# Nanobody design against a phage tail assembly chaperone-like protein

The methionine that begins the target chain lay within the binding site, beside a short helix and a strand that paired with the starting nanobody's CDR3. The target was a phage tail assembly chaperone-like domain-containing protein, possibly just one domain of it. Every structure and outcome here reflects a prediction model's view of the interface, with nothing measured in a lab. Numbering runs sequentially along each chain, without an antibody scheme.

Target sequence: MIIDAILKINPDAKVTVVGDDIDTCTITWHDGTAEISKDDIKAQLPSDLAIALTDLRIQRDSLLAETDFYALSDVTMSSDMTTYRQNLRDITTGLDTVEKVNNVTWPTKP

Starting nanobody: QVQLQESGGGLVQAGGSLRLSCTASGRTFRAYNMGWFRQAPGKEREFVATVSRSGDSTDYADSVKGRFTISRDNAKNTVYLQMNSLKPEDTAVYYCAALDSDYRRGVYQVKYWGQGTQVTVSS

Backbone model:
Amino acid sequence: MIIDAILKINPDAKVTVVGDDIDTCTITWHDGTAEISKDDIKAQLPSDLAIALTDLRIQRDSLLAETDFYALSDVTMSSDMTTYRQNLRDITTGLDTVEKVNNVTWPTKP
Amino acid sequence: QVQLQESGGGLVQAGGSLRLSCTASGRTFRAYNMGWFRQAPGKEREFVATVSRSGDSTDYADSVKGRFTISRDNAKNTVYLQMNSLKPEDTAVYYCAALDSDYRRGVYQVKYWGQGTQVTVSS
Repeated sequence: MIIDAILKINPDAKVTVVGDDIDTCTITWHDGTAEISKDDIKAQLPSDLAIALTDLRIQRDSLLAETDFYALSDVTMSSDMTTYRQNLRDITTGLDTVEKVNNVTWPTKP
Repeated sequence: QVQLQESGGGLVQAGGSLRLSCTASGRTFRAYNMGWFRQAPGKEREFVATVSRSGDSTDYADSVKGRFTISRDNAKNTVYLQMNSLKPEDTAVYYCAALDSDYRRGVYQVKYWGQGTQVTVSS
């Protein structure tokens, strides 16, 4: 994430970033924060694969959260729901390219 | 994708109050910290208030502290800005923003903007 790359260079930065593409984003520097070039920021960004996996995990965690009621200690979870939740937890398995991450097959909610 | 729709703007006399609402549609609202920004004519868009994903942490621009309150209702996918003791200097277009980062004061990654709602405070 662009903000994380900026904070690696200057942990005290005060900044607003609009856009998620380093090549097209707008960066506004606040409180006298020294500007950092986009080239220097880009050098600190995680790989495209790491970005894609982070986004996938956010989506996966949201889907798990929708079914957290079934994980309560006083609820008996069906085998189909147990399998669905496990498939969500394993969703990143074998995803070693951006193309594989972008084309992942999501399990079907029972 | 999150789509943001503001409401509650309008014309109010100095000293009055308004409550802005911003309703989110699309993907998971809970994934985002939320904020309000404003832009007066001829000025840069400026930070007003932020609230964390859970609603437990807030921050405000110095110019609005004590007068404005940000809150969120995650069940309704809605963020609010209660504006009290309004001044003519508060006149601006107010924008709802979805923020895509860990919550930290002074550092904002804006992912989505709303369309804006006009607030006009007459003297």

## The CDR3 strand and the edge of CDR1

Assessing Q109R in the first trial suggested poorer binding. The binder's Gln109 had rested against target Met1, Ile3 and Val17 and hydrogen-bonded to the backbone of Val17 and Gly19. With arginine the complex could not be placed reliably, perhaps because a longer, charged side chain did not fit this partly hydrophobic niche.

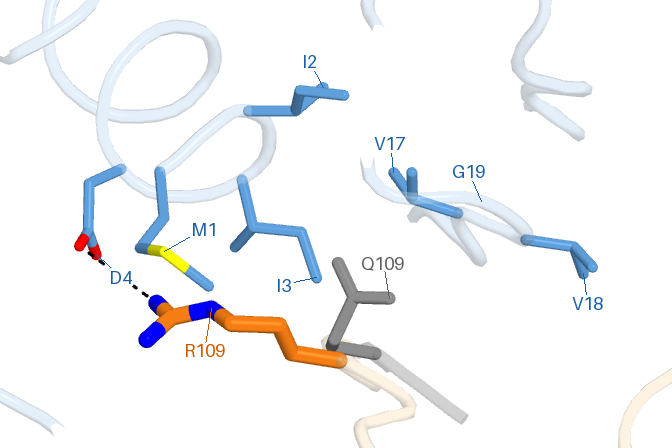
Q109R near target Met1, Ile3, Val17 and Gly19, with the old side chain gray, the new one orange and target residues blue. Dashes in these pictures mark polar contacts in a single prediction; some don't hold up in repeat predictions, and the text doesn't count them.

The modelled interface after T28H was about as stable as before. The binder's Thr28 had only grazed target Ser62, and histidine found no lasting partner. Elsewhere, binder Lys111 lost its salt bridge to target Asp20. The starting design was kept.

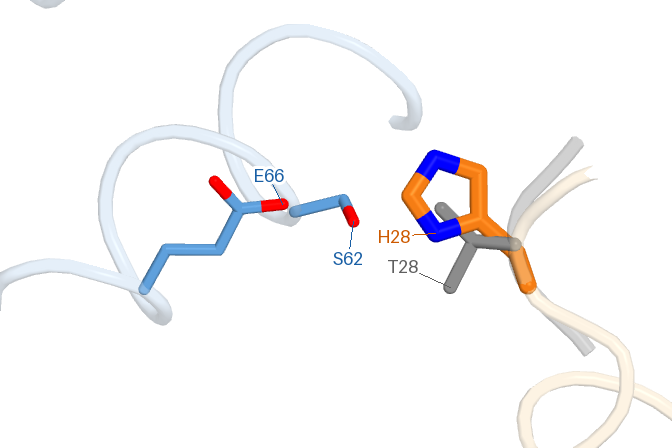
T28H with target Ser62 and Glu66.

With R104N and G106E together, predicted binding suffered. Binder Arg104 had touched target Leu7 and hydrogen-bonded to the Pro11 backbone, while binder Gly106 had paired backbone to backbone with target Val15. No dependable pose remained, and the substitutions' effects could not be separated.

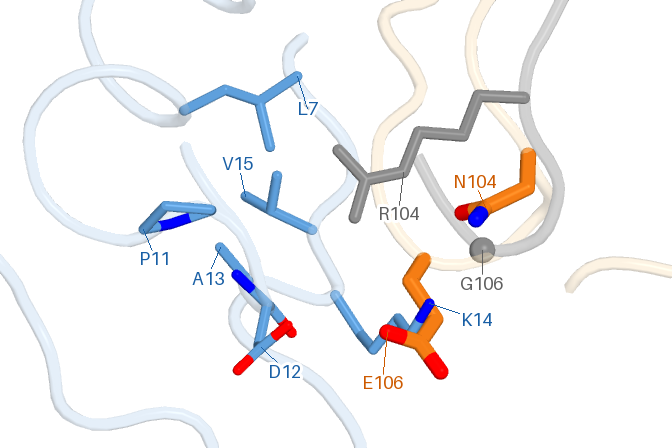
R104N and G106E laid onto the earlier pose, near target Leu7, Pro11, Lys14 and Val15.

For Q109Y, the model expected binding to fall. Like arginine, tyrosine left the docking uncertain. Both are bulkier than glutamine, whose slim amide probably suited the space by target Ile3 and Val17 while still reaching the backbone.

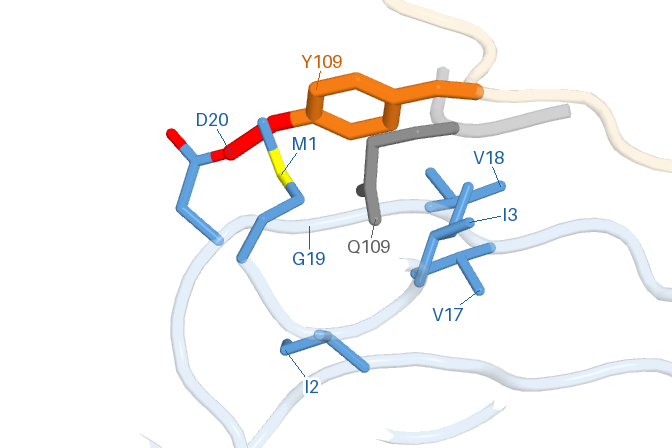
Q109Y among target Met1, Ile3, Val17 and Gly19.

The computed verdict on R27W was essentially unchanged binding. Neither arginine nor tryptophan at this CDR1 position kept hold of the target, so the starting sequence remained the best design so far.

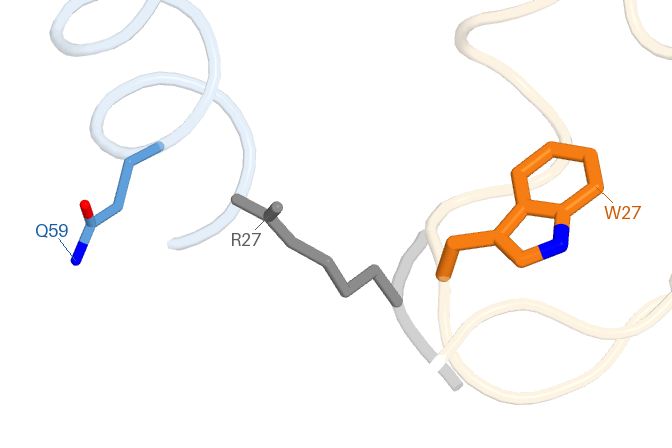
R27W with target Gln59.

## The binder loops along the target's helix and strand

Evaluating D100Y pointed to better predicted binding, and it was carried forward. Binder Asp100 had lain against target Met1, whereas tyrosine just brushed target Asp20 and Asp55. The larger change was in CDR1, where Arg27, Thr28 and Arg30 now met target Trp106, Leu63 and Glu66, respectively, although binder Arg104 left target Leu7. Removing a negative charge near those aspartates may have let the nanobody settle against the helix.

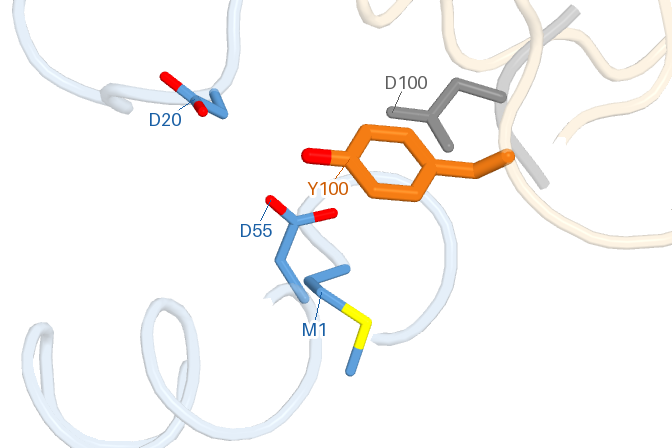
D100Y with target Met1, Asp20 and Asp55.

After R30L, the modelled interface was plausibly less stable. Binder Arg30 had lain along target Glu66, but leucine made no persistent contact. Binder Thr28 also lost target Leu63, and binder Ala31 lost its backbone hydrogen bond to target Ser62. A shorter, nonpolar side chain seemed a poor partner for this acidic spot.

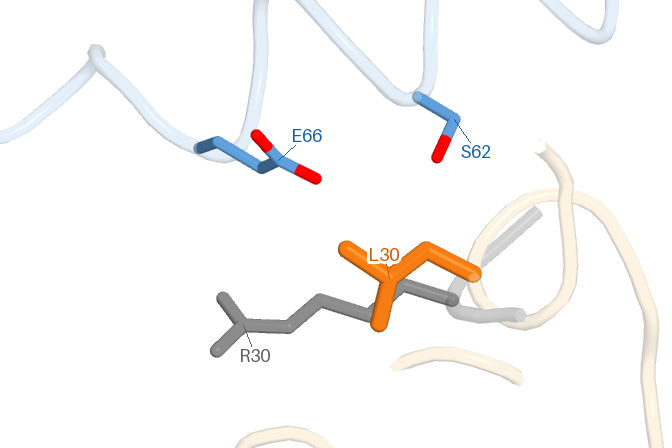
R30L with target Ser62 and Glu66.

When R27K and R104V were combined, predicted binding suffered badly. Binder Arg27 had leaned on target Leu63 and Trp106, and binder Arg104 had hydrogen-bonded to the backbone of target Pro11, Asp12 and Ala13. The variant had no trustworthy pose. Valine's side chain cannot make such bonds, but either substitution could have been responsible.

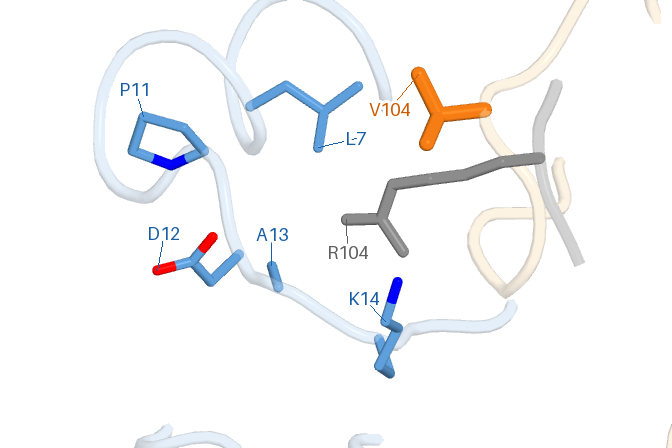
R104V beside target Leu7 and the Pro11 to Lys14 segment.

For Y108R, the model expected binding to rise, and this became the best design so far. Arginine preserved the tyrosine's backbone pairing with target Val15 and Val17, while adding packing on target Thr16 and hydrogen bonds to target Thr16 and His30. A flexible hydrogen-bond donor apparently suited this polar face of the strand. Binder Phe37, in the framework, also reached target Thr16, and binder Gln109 bonded to target Asp20.

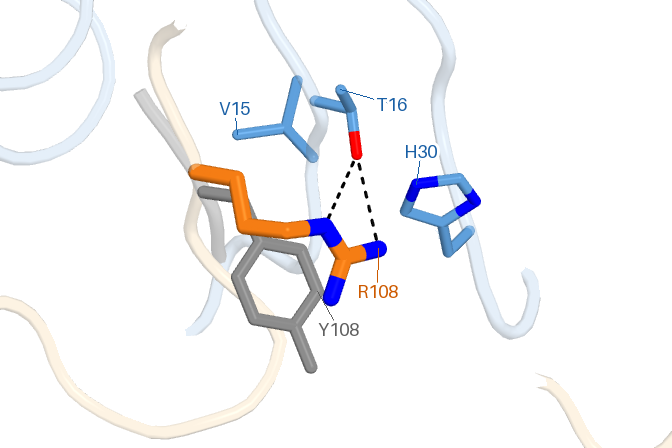
Y108R with target Val15, Thr16 and His30.

The computed verdict on T28H with S101P was improved binding, and both were kept. Binder Thr28 had by now been touching target Gln59 and Leu63. Histidine retained that packing and traded a hydrogen bond to Gln59 for bonding and packing with target Trp106. Binder Ser101 had lacked a steady partner, whereas proline's nonpolar ring sat on target Ile58. T28H had been neutral before CDR1 engaged the helix, so that earlier trial could not show which substitution mattered here.

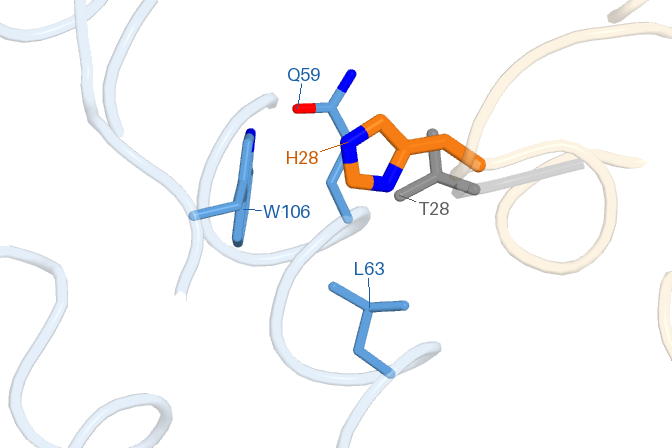
T28H with target Gln59, Leu63 and Trp106.

## CDR1 and the tip of CDR3

Modelling A31K suggested much poorer binding. Binder Ala31 had nestled against target Ile58 and Gln59, with its backbone bonded to Ser62. Lysine held none of these contacts, and binder Arg27 and His28 lost packing too, despite some added contacts in CDR3. The long side chain probably pushed CDR1 off the helix.

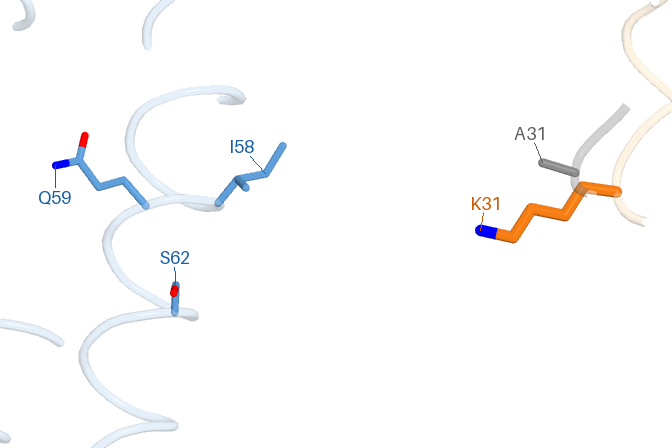
A31K with target Ile58, Gln59 and Ser62.

The predicted interface after R104Q was roughly as stable as before, and arginine stayed. Glutamine kept the hydrogen bond to the target's Pro11 backbone but gave up Asp12 and Ala13. It also removed a positive charge near target Lys14, which may have offset the loss.

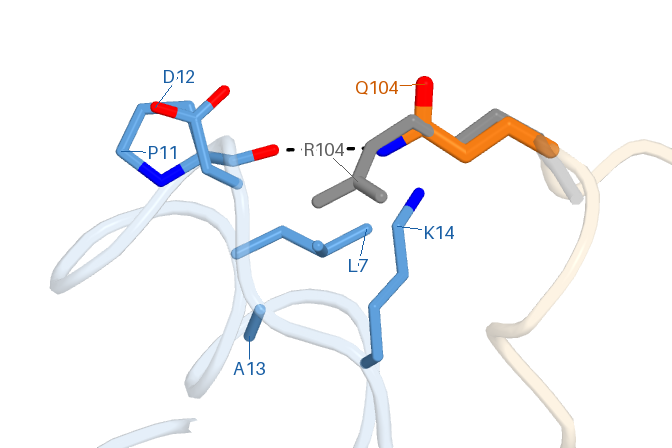
R104Q near target Pro11, Asp12, Ala13 and Lys14.

With A31I and Y103H, predicted binding dropped sharply. Isoleucine touched target Ile58 and Ser62 but lacked alanine's backbone hydrogen bond, while binder His28 and Arg30 lost target Trp106 and Glu66. Binder Tyr103 had covered target Ile3, Asp4 and Leu7 and hydrogen-bonded to Asp4; histidine made no lasting contact, though binder Arg104 regained Leu7. Crowding at position 31 and a smaller ring at 103 were both plausible causes.

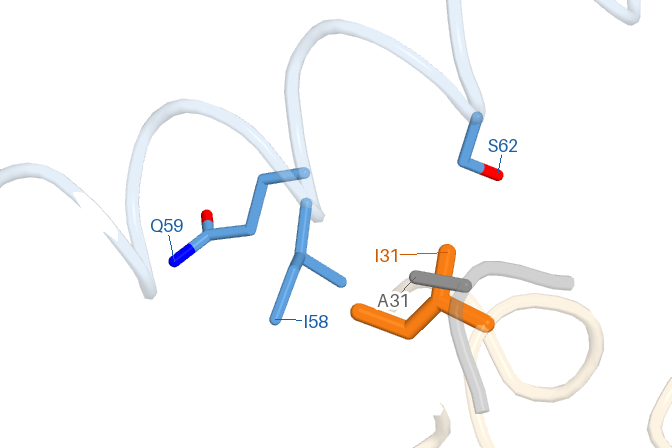
A31I with target Ile58, Gln59 and Ser62.

For G106T, the model expected binding to fall steeply, and it found no convincing pose. Binder Gly106 had bonded to target Val15 through backbone alone. A branched side chain may have crowded the strand or disfavored a backbone shape that glycine adopts easily.

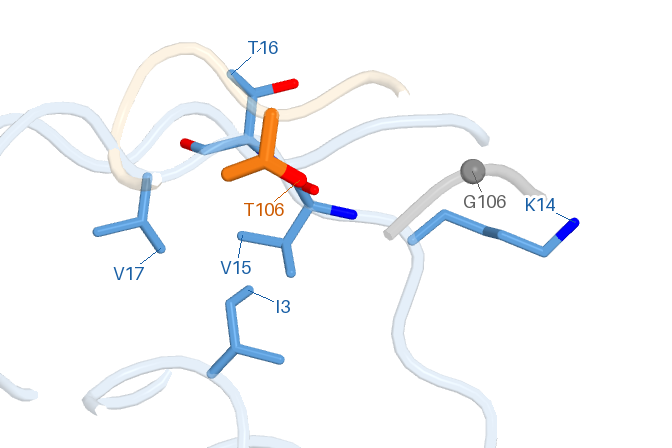
G106T laid onto the earlier pose, near target Ile3 and the Lys14 to Val17 strand.

The computed verdict on V107I was little change in binding. Isoleucine kept valine's packing on target Ile3 and Leu7 and extended it to Val15. This hydrophobic patch evidently accepted either side chain, and valine was retained.

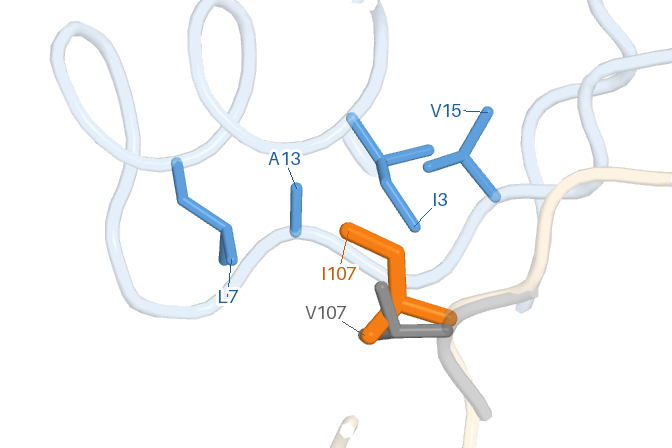
V107I with target Ile3, Leu7, Ala13 and Val15.

Assessing R30K suggested much the same binding, so arginine remained. Lysine still lay against target Glu66 and formed a salt bridge with it, but the backbone hydrogen bond to target Ser62 disappeared. Set beside the leucine result, this implied that a long, positive side chain was what counted.

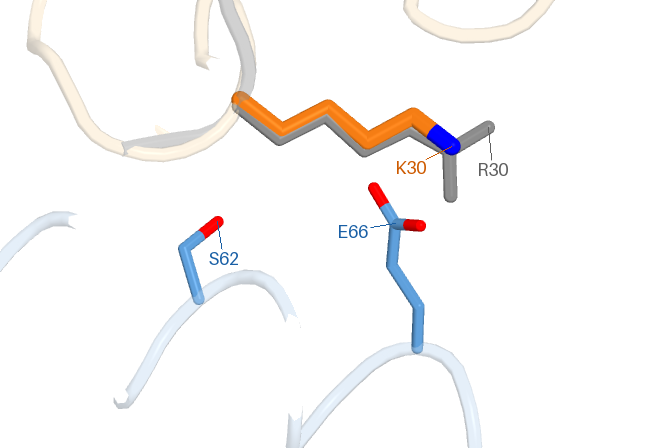
R30K with target Ser62 and Glu66.

The modelled interface after Y32S and G106R was far less stable, with no reliable docking. Binder Tyr32 had hydrogen-bonded to target Asp55 and Gln59 and packed against the latter, a reach that serine lacks. Replacing binder Gly106 could have been enough by itself, however, leaving the cost of Y32S unknown.

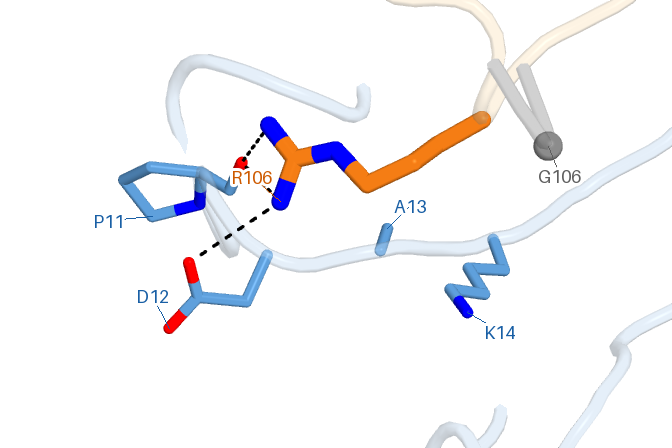
G106R near target Pro11, Asp12, Ala13 and Lys14.

With G106D and V110S, predicted binding suffered heavily, and the pose was again uncertain. Binder Val110 had packed on target Val18 and paired with the backbone of Val17 and Gly19. Serine offers less hydrophobic surface, but its effect could not be separated from losing the glycine that bonded to target Val15.

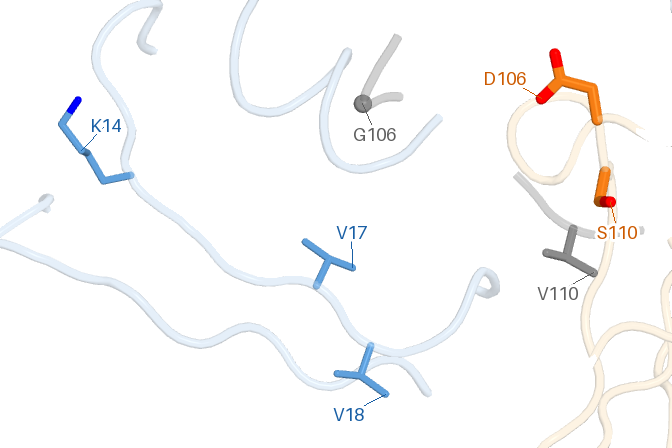
G106D and V110S with target Lys14, Val17 and Val18.

## The assembled interface

The best design overall carried T28H, D100Y, S101P and Y108R. It was predicted to bind far better than the start, with a confidently modelled interface.

Final nanobody: QVQLQESGGGLVQAGGSLRLSCTASGRHFRAYNMGWFRQAPGKEREFVATVSRSGDSTDYADSVKGRFTISRDNAKNTVYLQMNSLKPEDTAVYYCAALYPDYRRGVRQVKYWGQGTQVTVSS

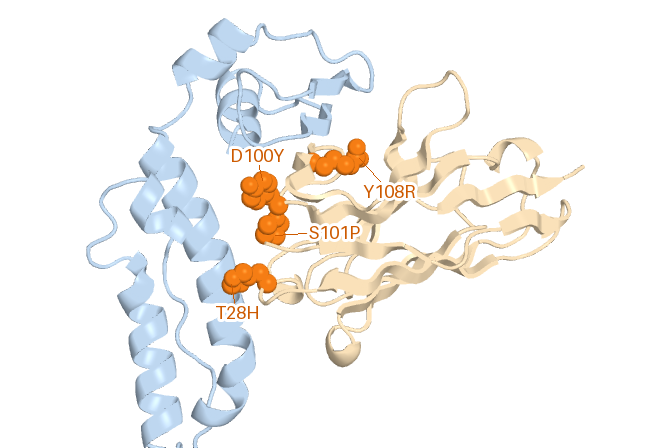
The final complex, with the target pale blue, the binder pale orange and the substituted side chains as orange spheres.

## What the target wants from a binder

The predictions favored a CDR3 paired with the target backbone from Val15 to Gly19. Along it, the binder did best with glycine at 106, valine or isoleucine at 107, arginine at 108 and glutamine at 109. Binder Val110 and Trp113 covered target Val18, and binder Lys111 met target Asp20 and Asp55, though none was tested alone.

They also favored engaging the target helix from Asp55 to Glu66. That meant tyrosine over aspartate at binder position 100, a small alanine at 31, arginine or lysine at 30, and His28 together with Pro101. Binder Tyr32 and Tyr103 supplied aromatic packing and hydrogen bonds, while position 104 accepted either arginine or glutamine.

The changes to avoid, on these predictions, were replacing binder Gly106, enlarging Gln109 or Ala31, and putting a nonpolar side chain opposite target Glu66.